# Substitutions in a minibinder against a Streptomyces putative acetyltransferase

The target is a putative acetyltransferase from Streptomyces.

Target sequence: MLVRAETRGAGRRAPASGPRPRGNAVPGGEVRVDVSEMTEADLPRVMRLRARAWAAAYAGLVPAAYLDAMDPDTDARDRAAWFRASRGRVTDLLACDAEGELLGWASYGLPRPGEGPAGELFTLYAAPERVGTGVGRRLVDEVHGRLAGPVAQWVLEGNHRARRFYERSGYRAEGTRRPDDYRAWGGPVLNELRYVRD

Starting binder, 84 residues: MKTDREIWKEQAIIFAEKVIKELEEKGVEDFDEGYEIYDKYLEEFKEKAPGSPAKVAINELKTLHFEDVEDIKEFAEILAEALK

Here is the predicted structure of the unmutated complex.
């Protein structure tokens, strides 16, 4: 079960589903995954994907009240403002199958001047039923191909599946931790770990 | 009574408006000063935003790339307008 949860306006970045590169593309071969840039019209289905992905990955890691507060229709309306404001600063990528079904979502941004050379991977999600099929790998590879330098991201300390995915993707723990405060939902203050790929 | 979503939107608008106001009132042209003002009000917003819908992707906001002070102001203007 694989989920990445980095979303604008809703809180957390989380790592992608387990890696499944298409390193052996034989004739007649692999299931096609098309990557394209997200539009505002995609928000409802993307927020539904996010809610499913979070429920699958974070049950038992973050408070149930936080997960229960996710309302994809309301979240899509709220996120429209962030989507419009962030055009040109954040790139949102969708992975879809040949029939146009949404398989995954990634978002990233350019390095902030004065804060080092690393771009930021904000979000990397795969649909729960597509875990282990290479969707997360395809998206993260696309992000790495688009960013010229290092890429950094935050991952919840307790999300060991995601941490393994990033390690296999060339990331390493950088040593920095930050609080992820769930007290408003009756939960604890959790920690996120900084991961960097050079 | 305001919901957490209503408070979140209100605080996000306040964040954006404070950024715009201070940049304009001080006539800020220095990029580092512009980021300092942006980051100051982002921290204030982080402390005041409640609830799940208000659990804003602060890390996205803190890591956004801007080209200059005018770009910071433009982002804040677009955000405030879109939330109203």

Every structure and binding outcome here is a computer prediction, and none is measured.

## Asparagine 59 to lysine

Problem: Would changing the binder's asparagine 59 to lysine make it bind more weakly than the starting design, or more strongly?

Solution: Probably neither; the predictions are roughly equal. In helix 3, Asn59 hydrogen-bonds to target Arg178. Lysine forms salt bridges with target Asp180 and Glu192 but puts its positive charge near Arg178, so attraction and repulsion may cancel. The starting design remains the running best.

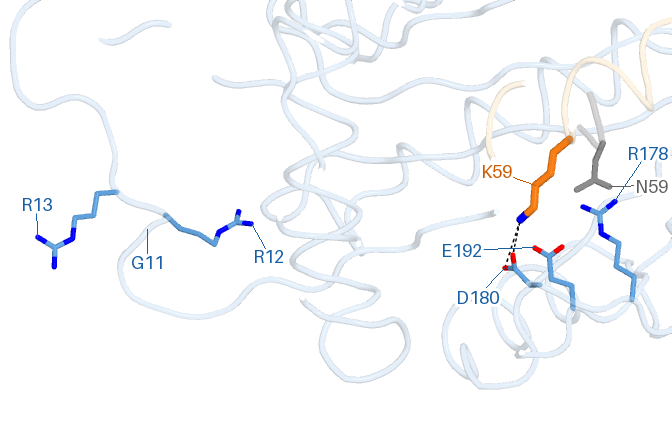
Asparagine 59 to lysine, with the old side chain gray, the new one orange, and target residues including Arg178, Asp180 and Glu192 blue. The close-ups each come from a single predicted structure, whose polar contacts are dashed; some don't hold up in repeat predictions, and the text doesn't count them.

## Phenylalanine 75 to tryptophan

Problem: Does phenylalanine 75 to tryptophan give the target a stronger partner than the running best?

Solution: No, an equivalent one is predicted. From helix 4, Phe75 rests against target Trp82, Ala85 and Arg89. Tryptophan keeps Ala85 and Arg89 but loses Trp82, suggesting that another large aromatic ring can serve with a different fit. The substitution is not kept.

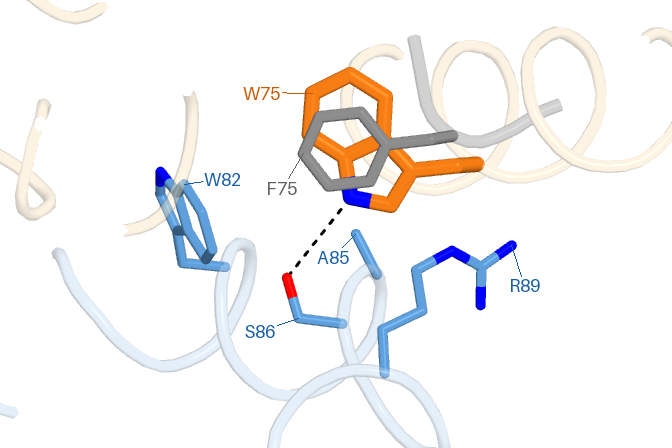
Phenylalanine 75 to tryptophan, beside target Trp82, Ala85, Ser86 and Arg89.

## Tyrosine 35 to methionine and phenylalanine 66 to isoleucine

Problem: If we change tyrosine 35 to methionine and phenylalanine 66 to isoleucine, do we lose affinity?

Solution: Yes, predicted affinity falls sharply. Tyr35 in helix 2 lies against target Arg112, and Phe66 in a binder loop against target Arg89. The variant cannot be placed reliably on the target. Aromatic rings often suit arginine's flat charged group, which may matter here, but we cannot tell which substitution does the damage. Both are dropped.

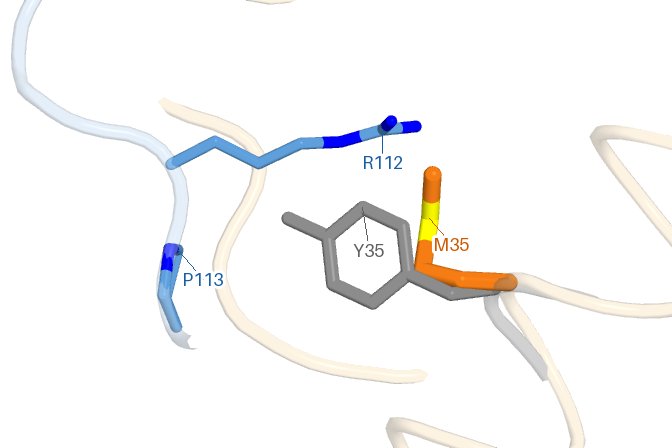
Tyrosine 35 to methionine, laid onto the earlier design's pose near target Arg112 and Pro113.

## Lysine 62 to aspartate

Problem: In your opinion, does lysine 62 to aspartate push the binder's affinity up or down?

Solution: Up, the prediction says. This helix 3 position makes a backbone hydrogen bond to target Arg112 both before and after, so the contacts do not explain the gain. A negative side chain may simply suit the arginine's neighborhood better than a positive one. Asp62 joins the running best.

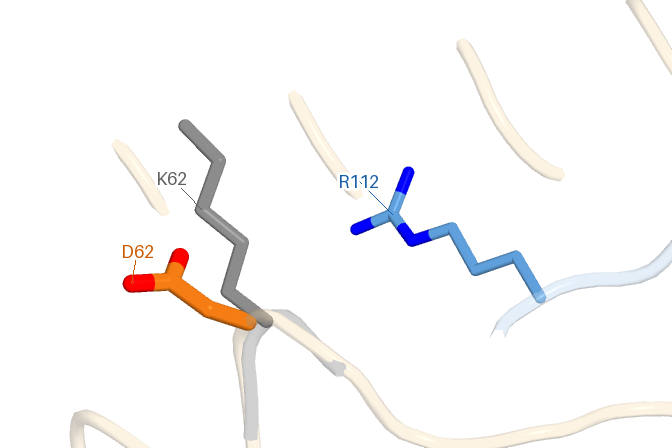
Lysine 62 to aspartate, beside target Arg112.

## Alanine 82 to tyrosine and leucine 83 to methionine

Problem: Would a variant with alanine 82 to tyrosine and leucine 83 to methionine bind more weakly than the running best, or more strongly?

Solution: Much more weakly, by prediction. Both original helix 4 residues touch target Ala81, and the variant has no dependable modelled complex. Tyrosine may be too bulky for alanine's place against the target helix, although methionine could share the blame. Neither is kept.

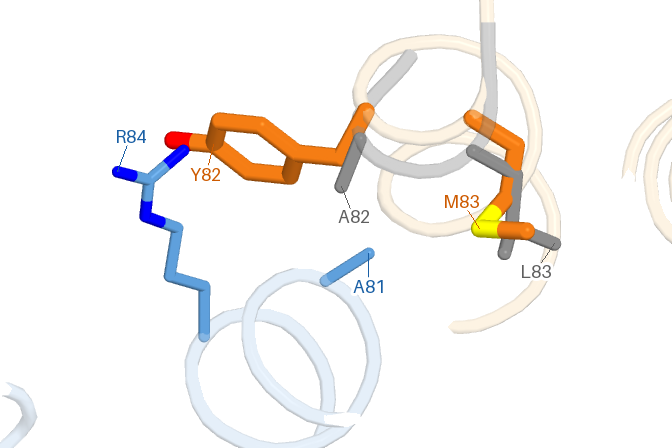
Alanine 82 to tyrosine and leucine 83 to methionine, near target Ala81 and Arg84.

## Lysine 55 to threonine and leucine 79 to arginine

Problem: Can you tell whether lysine 55 to threonine with leucine 79 to arginine gives the target a stronger partner?

Solution: It gives a far weaker predicted partner. Lys55 in helix 3 leans on target Tyr66 and pairs with Asp180, while Leu79 in helix 4 covers target Ala85. The variant's position is left uncertain. Removing a salt bridge and bringing a charge to a nonpolar contact could each be costly. The running best stands.

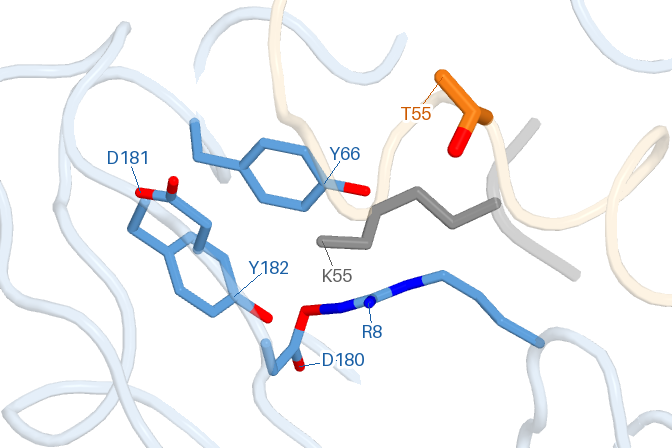
Lysine 55 to threonine, near target Tyr66, Asp180, Asp181 and Tyr182.

## Lysine 55 to tyrosine

Problem: If we change only lysine 55 to tyrosine, do we lose affinity?

Solution: Yes, computed affinity falls. Lysine's contacts with target Tyr66 and Asp180 vanish, and tyrosine merely grazes target Asp78. The binder shifts, bringing its Pro53 against target Ala69 and Met70 and taking its Tyr35 off target Pro113. Lysine appears to help hold the binder in position, and it stays.

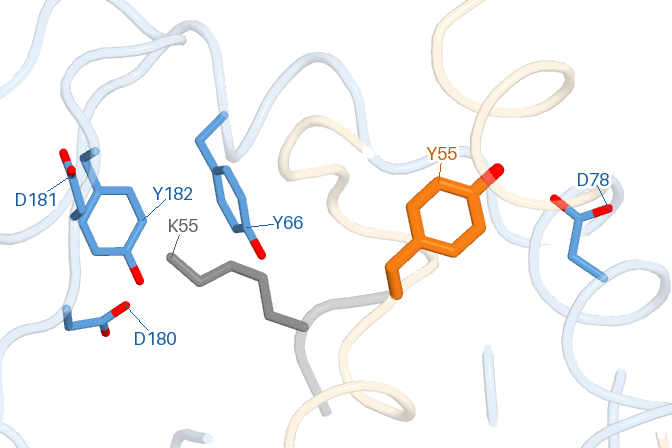
Lysine 55 to tyrosine, with target Tyr66, Asp78 and Asp180.

## Phenylalanine 75 to glutamine

Problem: Which way does phenylalanine 75 to glutamine push affinity, up or down?

Solution: Far down, in the prediction. In the running best, Phe75 sits against target Trp82 and Ala85; with glutamine, no trustworthy arrangement emerges. A flexible polar amide is probably a poor replacement for a ring on this nonpolar patch. We keep phenylalanine.

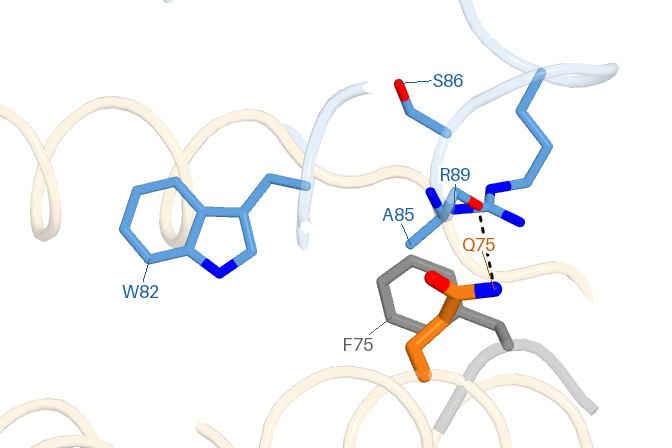
Phenylalanine 75 to glutamine, beside target Trp82, Ala85, Ser86 and Arg89.

## Phenylalanine 75 to histidine

Problem: Would the phenylalanine 75 to histidine variant bind more weakly than the running best, or more strongly?

Solution: Far weaker binding is expected. Phenylalanine's fit against target Trp82 and Ala85 again gives way to an uncertain complex. Histidine is aromatic but smaller and more polar. Since tryptophan is tolerated, the position seems to need size and hydrophobicity beyond simply having a ring. Phe75 stays.

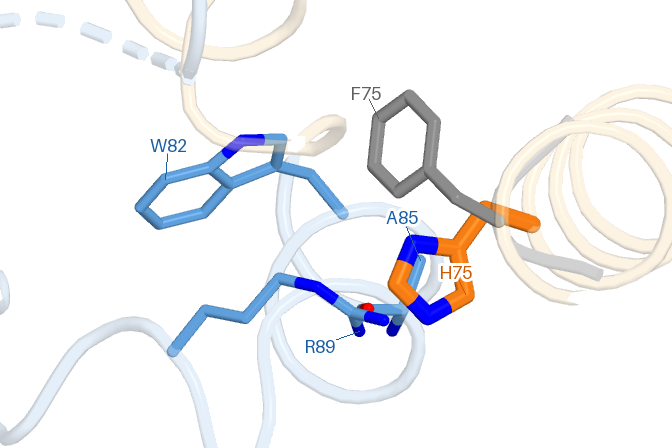
Phenylalanine 75 to histidine, beside target Trp82, Ala85 and Arg89.

## Glutamate 60 to phenylalanine

Problem: Does glutamate 60 to phenylalanine give the target a stronger partner?

Solution: No, a weaker one is predicted. Glu60 in helix 3 hydrogen-bonds to target Trp82 and touches both Trp82 and Phe122. Phenylalanine meets target Trp82 and Ser86, but its ring cannot supply that hydrogen bond. Binder Phe31 and Tyr35 also leave target Pro113, and binder Asp39 loses its salt bridge to target Arg112. The site may prefer an acidic side chain, and we keep glutamate.

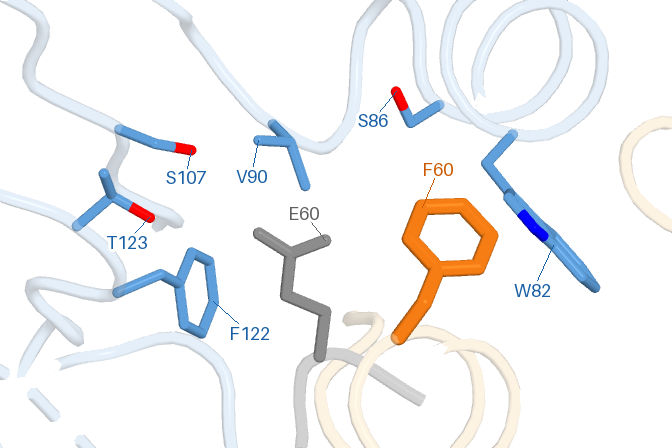
Glutamate 60 to phenylalanine, near target Trp82, Ser86 and Phe122.

## Arginine 5 to glutamine and asparagine 59 to methionine

Problem: If we change arginine 5 to glutamine and asparagine 59 to methionine, do we lose affinity?

Solution: Yes, modelled affinity falls. Arg5 in helix 1 forms salt bridges with target Asp75 and Asp78 and hydrogen-bonds to the backbone of Ala69. Glutamine still touches target Thr74 but otherwise offers only a hydrogen bond to Asp78. Binder Met59 stays against target Met1 but lacks asparagine's bond to Arg178. Lost charge pairing is a plausible cause, though it is not isolated. Neither substitution is kept.

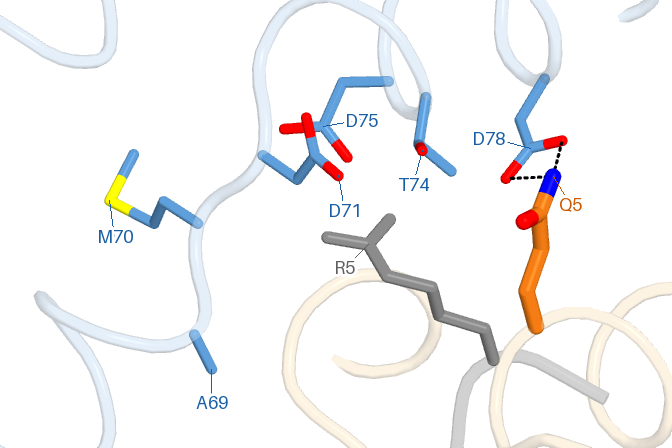
Arginine 5 to glutamine, near target Ala69, Thr74, Asp75 and Asp78.

## Phenylalanine 75 to leucine and leucine 83 to tyrosine

Problem: Would you say phenylalanine 75 to leucine with leucine 83 to tyrosine moves affinity up or down?

Solution: Steeply down, as computed. The binder shifts, and its Leu75 meets target Arg89 instead of Trp82 and Ala85, while its Tyr83 still touches target Ala81. Binder Tyr35 and Phe66 lose target Pro113 and Arg89, respectively. This fits a need for a large ring at position 75, although Tyr83 may contribute. The running best is unchanged.

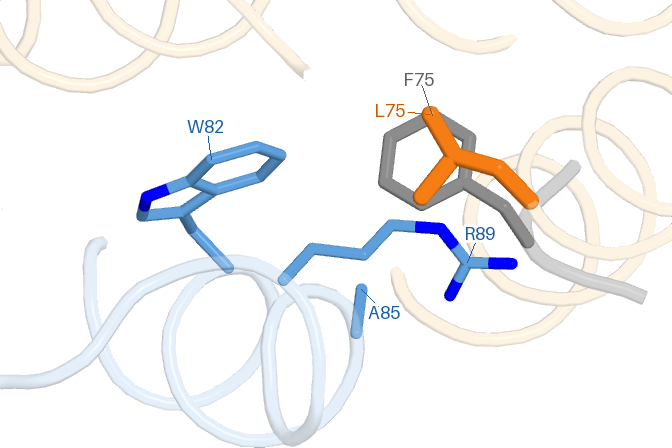
Phenylalanine 75 to leucine, with target Trp82, Ala85 and Arg89.

## Serine 52 to tyrosine

Problem: Would the serine 52 to tyrosine variant bind more weakly than the running best, or more strongly?

Solution: More strongly, according to the prediction. Ser52 in helix 3 only brushes target Tyr66 and Trp185. Tyrosine nestles among target Tyr66, Ala69, Met70, Asp75 and Trp185, and hydrogen-bonds to Arg50 and Asp75. It seems to fill unused space, with a ring for the nonpolar surfaces and a hydroxyl for the charged groups. Tyr52 joins Asp62 in the running best.

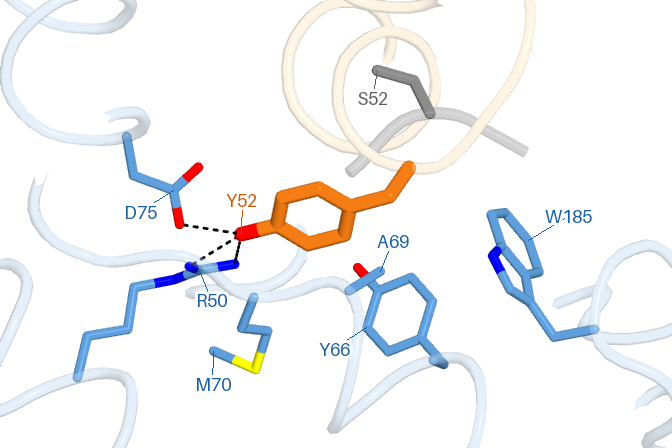
Serine 52 to tyrosine, among target Arg50, Tyr66, Ala69, Met70, Asp75 and Trp185.

## Tyrosine 52 to aspartate and glutamate 60 to aspartate

Problem: Does tyrosine 52 to aspartate with glutamate 60 to aspartate give the target a stronger partner?

Solution: No, a much weaker one is predicted. Of tyrosine's contacts, binder Asp52 retains only target Tyr66, and its charge may be unwelcome near target Asp75. Binder Asp60 keeps glutamate's current salt bridge to target Arg79 and still touches Trp82, though without the hydrogen bond. The losses point toward position 52 without proving it responsible. Both substitutions are set aside.

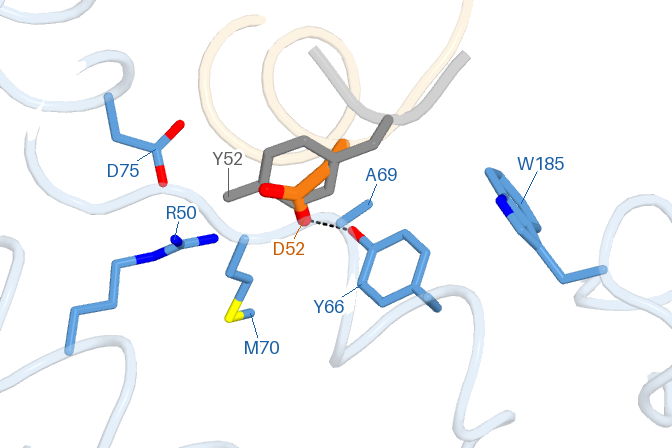
Tyrosine 52 to aspartate, near target Arg50, Tyr66, Asp75 and Trp185.

## Leucine 61 to histidine

Problem: If we change leucine 61 to histidine, do we lose affinity?

Solution: Yes, predicted affinity drops. Leu61 in helix 3 hardly reaches target Trp82, whereas histidine settles against it, as does binder Ala57. However, binder Glu60 no longer rests on Trp82, and binder Tyr52 leaves target Trp185. The new contacts may come at the expense of better ones. Leucine stays.

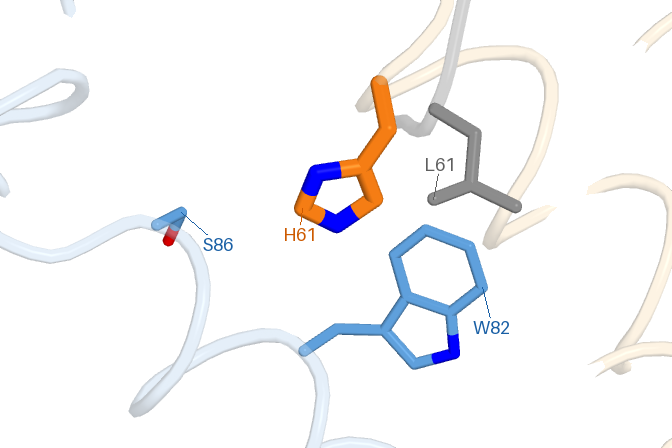
Leucine 61 to histidine, beside target Trp82 and Ser86.

## Lysine 55 to tyrosine, alongside Tyr52

Problem: With Tyr52 now in the binder, does lysine 55 to tyrosine push affinity up or down?

Solution: Down, by a large predicted margin. Lys55 now lies against target Tyr66, Tyr182 and Trp185, pairs with Asp180 and hydrogen-bonds to the backbone of Asp181. The variant finds no convincing placement. Even among aromatic neighbors, a ring apparently cannot replace a slender chain with a charged tip. We keep lysine.

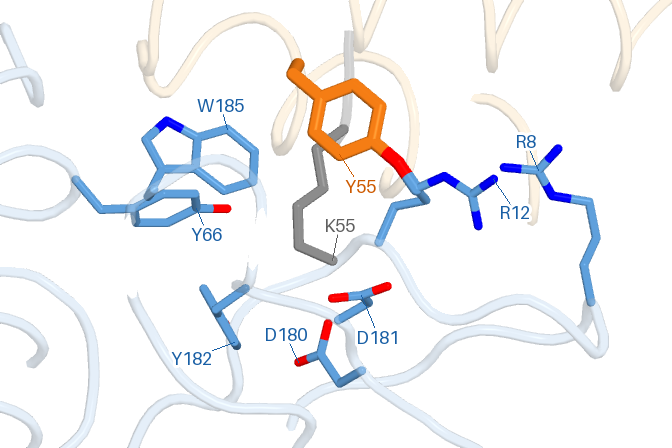
Lysine 55 to tyrosine, near target Tyr66, Asp180, Asp181, Tyr182 and Trp185.

## Leucine 79 to tyrosine

Problem: Would the leucine 79 to tyrosine variant bind more weakly than the running best, or more strongly?

Solution: Stronger binding is expected. Binder Leu79 touches target Ala81 and Ala85, and tyrosine adds Trp82. Elsewhere, binder His65 gains hydrogen bonds to target Arg112 and the backbone of Leu110, while binder Arg5 and Tyr35 give up contacts. Broader coverage of the target helix plausibly outweighs those losses. Tyr79 enters the running best.

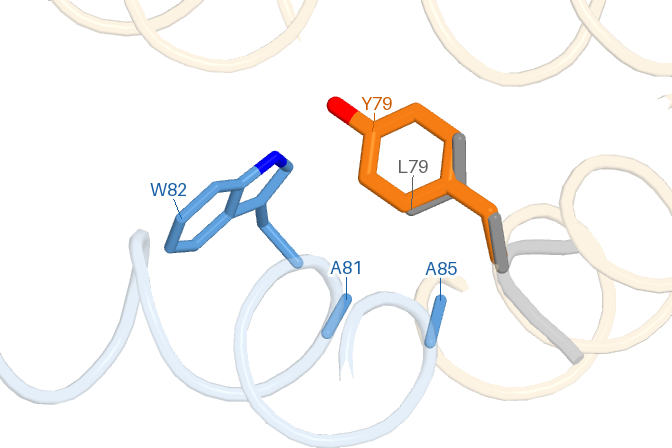
Leucine 79 to tyrosine, beside target Ala81, Trp82 and Ala85.

## Glutamate 60 to aspartate and alanine 82 to glycine

Problem: Does glutamate 60 to aspartate with alanine 82 to glycine give the target a stronger partner?

Solution: Yes, a stronger one is predicted. Binder Asp60 preserves the salt bridge to target Arg79 and contact with Trp82. Binder Gly82 only skims target Ala81 and Arg84, where alanine rests on Ala81. Binder Arg5 and Lys9 gain salt bridges to target Asp75 and Asp78, respectively, and binder His65 changes partners. Smaller side chains may let the binder settle differently, but neither substitution can take sole credit. Both are kept.

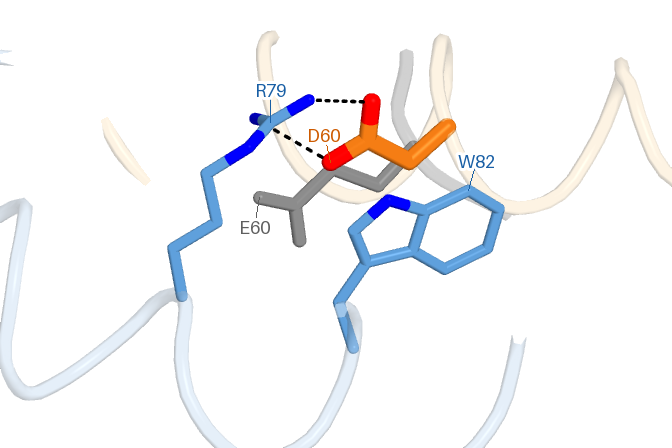
Glutamate 60 to aspartate, beside target Arg79 and Trp82.

## What the target wants from a binder

The overall best design carries Tyr52, Asp60, Asp62, Tyr79 and Gly82. Its interface is modelled with confidence, and its predicted binding is far better than the starting design's.

Final sequence: MKTDREIWKEQAIIFAEKVIKELEEKGVEDFDEGYEIYDKYLEEFKEKAPGYPAKVAINDLDTLHFEDVEDIKEFAEIYAEGLK

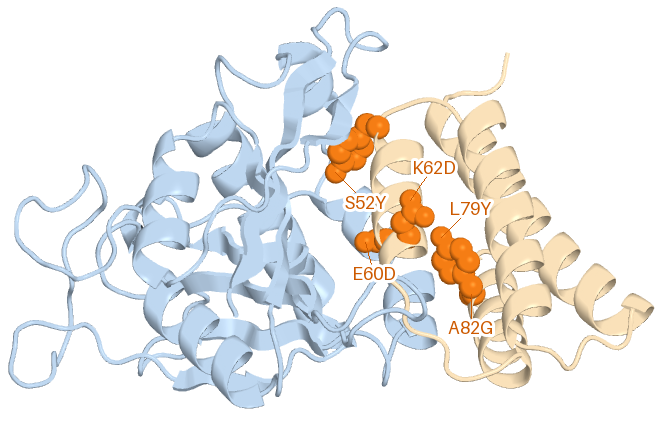
The whole final complex, with the target pale blue, the binder pale orange, and side chains that differ from the start as orange spheres.

The predictions favor large aromatic side chains on the target's nonpolar patches. Against target Ala81, Trp82 and Ala85, they favor tyrosine at binder position 79 and phenylalanine at 75, where tryptophan also serves. At binder position 52, they favor a tyrosine that covers target Tyr66 and Met70 while hydrogen-bonding to Arg50 and Asp75.

They also favor complementary charges: binder Lys55 facing target Asp180, an acid at binder position 60 facing target Arg79, and binder Asp62 near target Arg112. On evidence from paired substitutions only, they favor keeping binder Arg5 by target Asp75 and Asp78, binder Tyr35 and Phe66 by the target's arginines, and a small residue at binder position 82.

In the binder, the predictions disfavor glutamine or histidine at 75, tyrosine at 55, phenylalanine at 60 and histidine at 61. Aspartate at 52 and arginine at 79 are suspect too, though neither is tested alone. Added rings fare best where they extend an existing contact without sacrificing a charged interaction.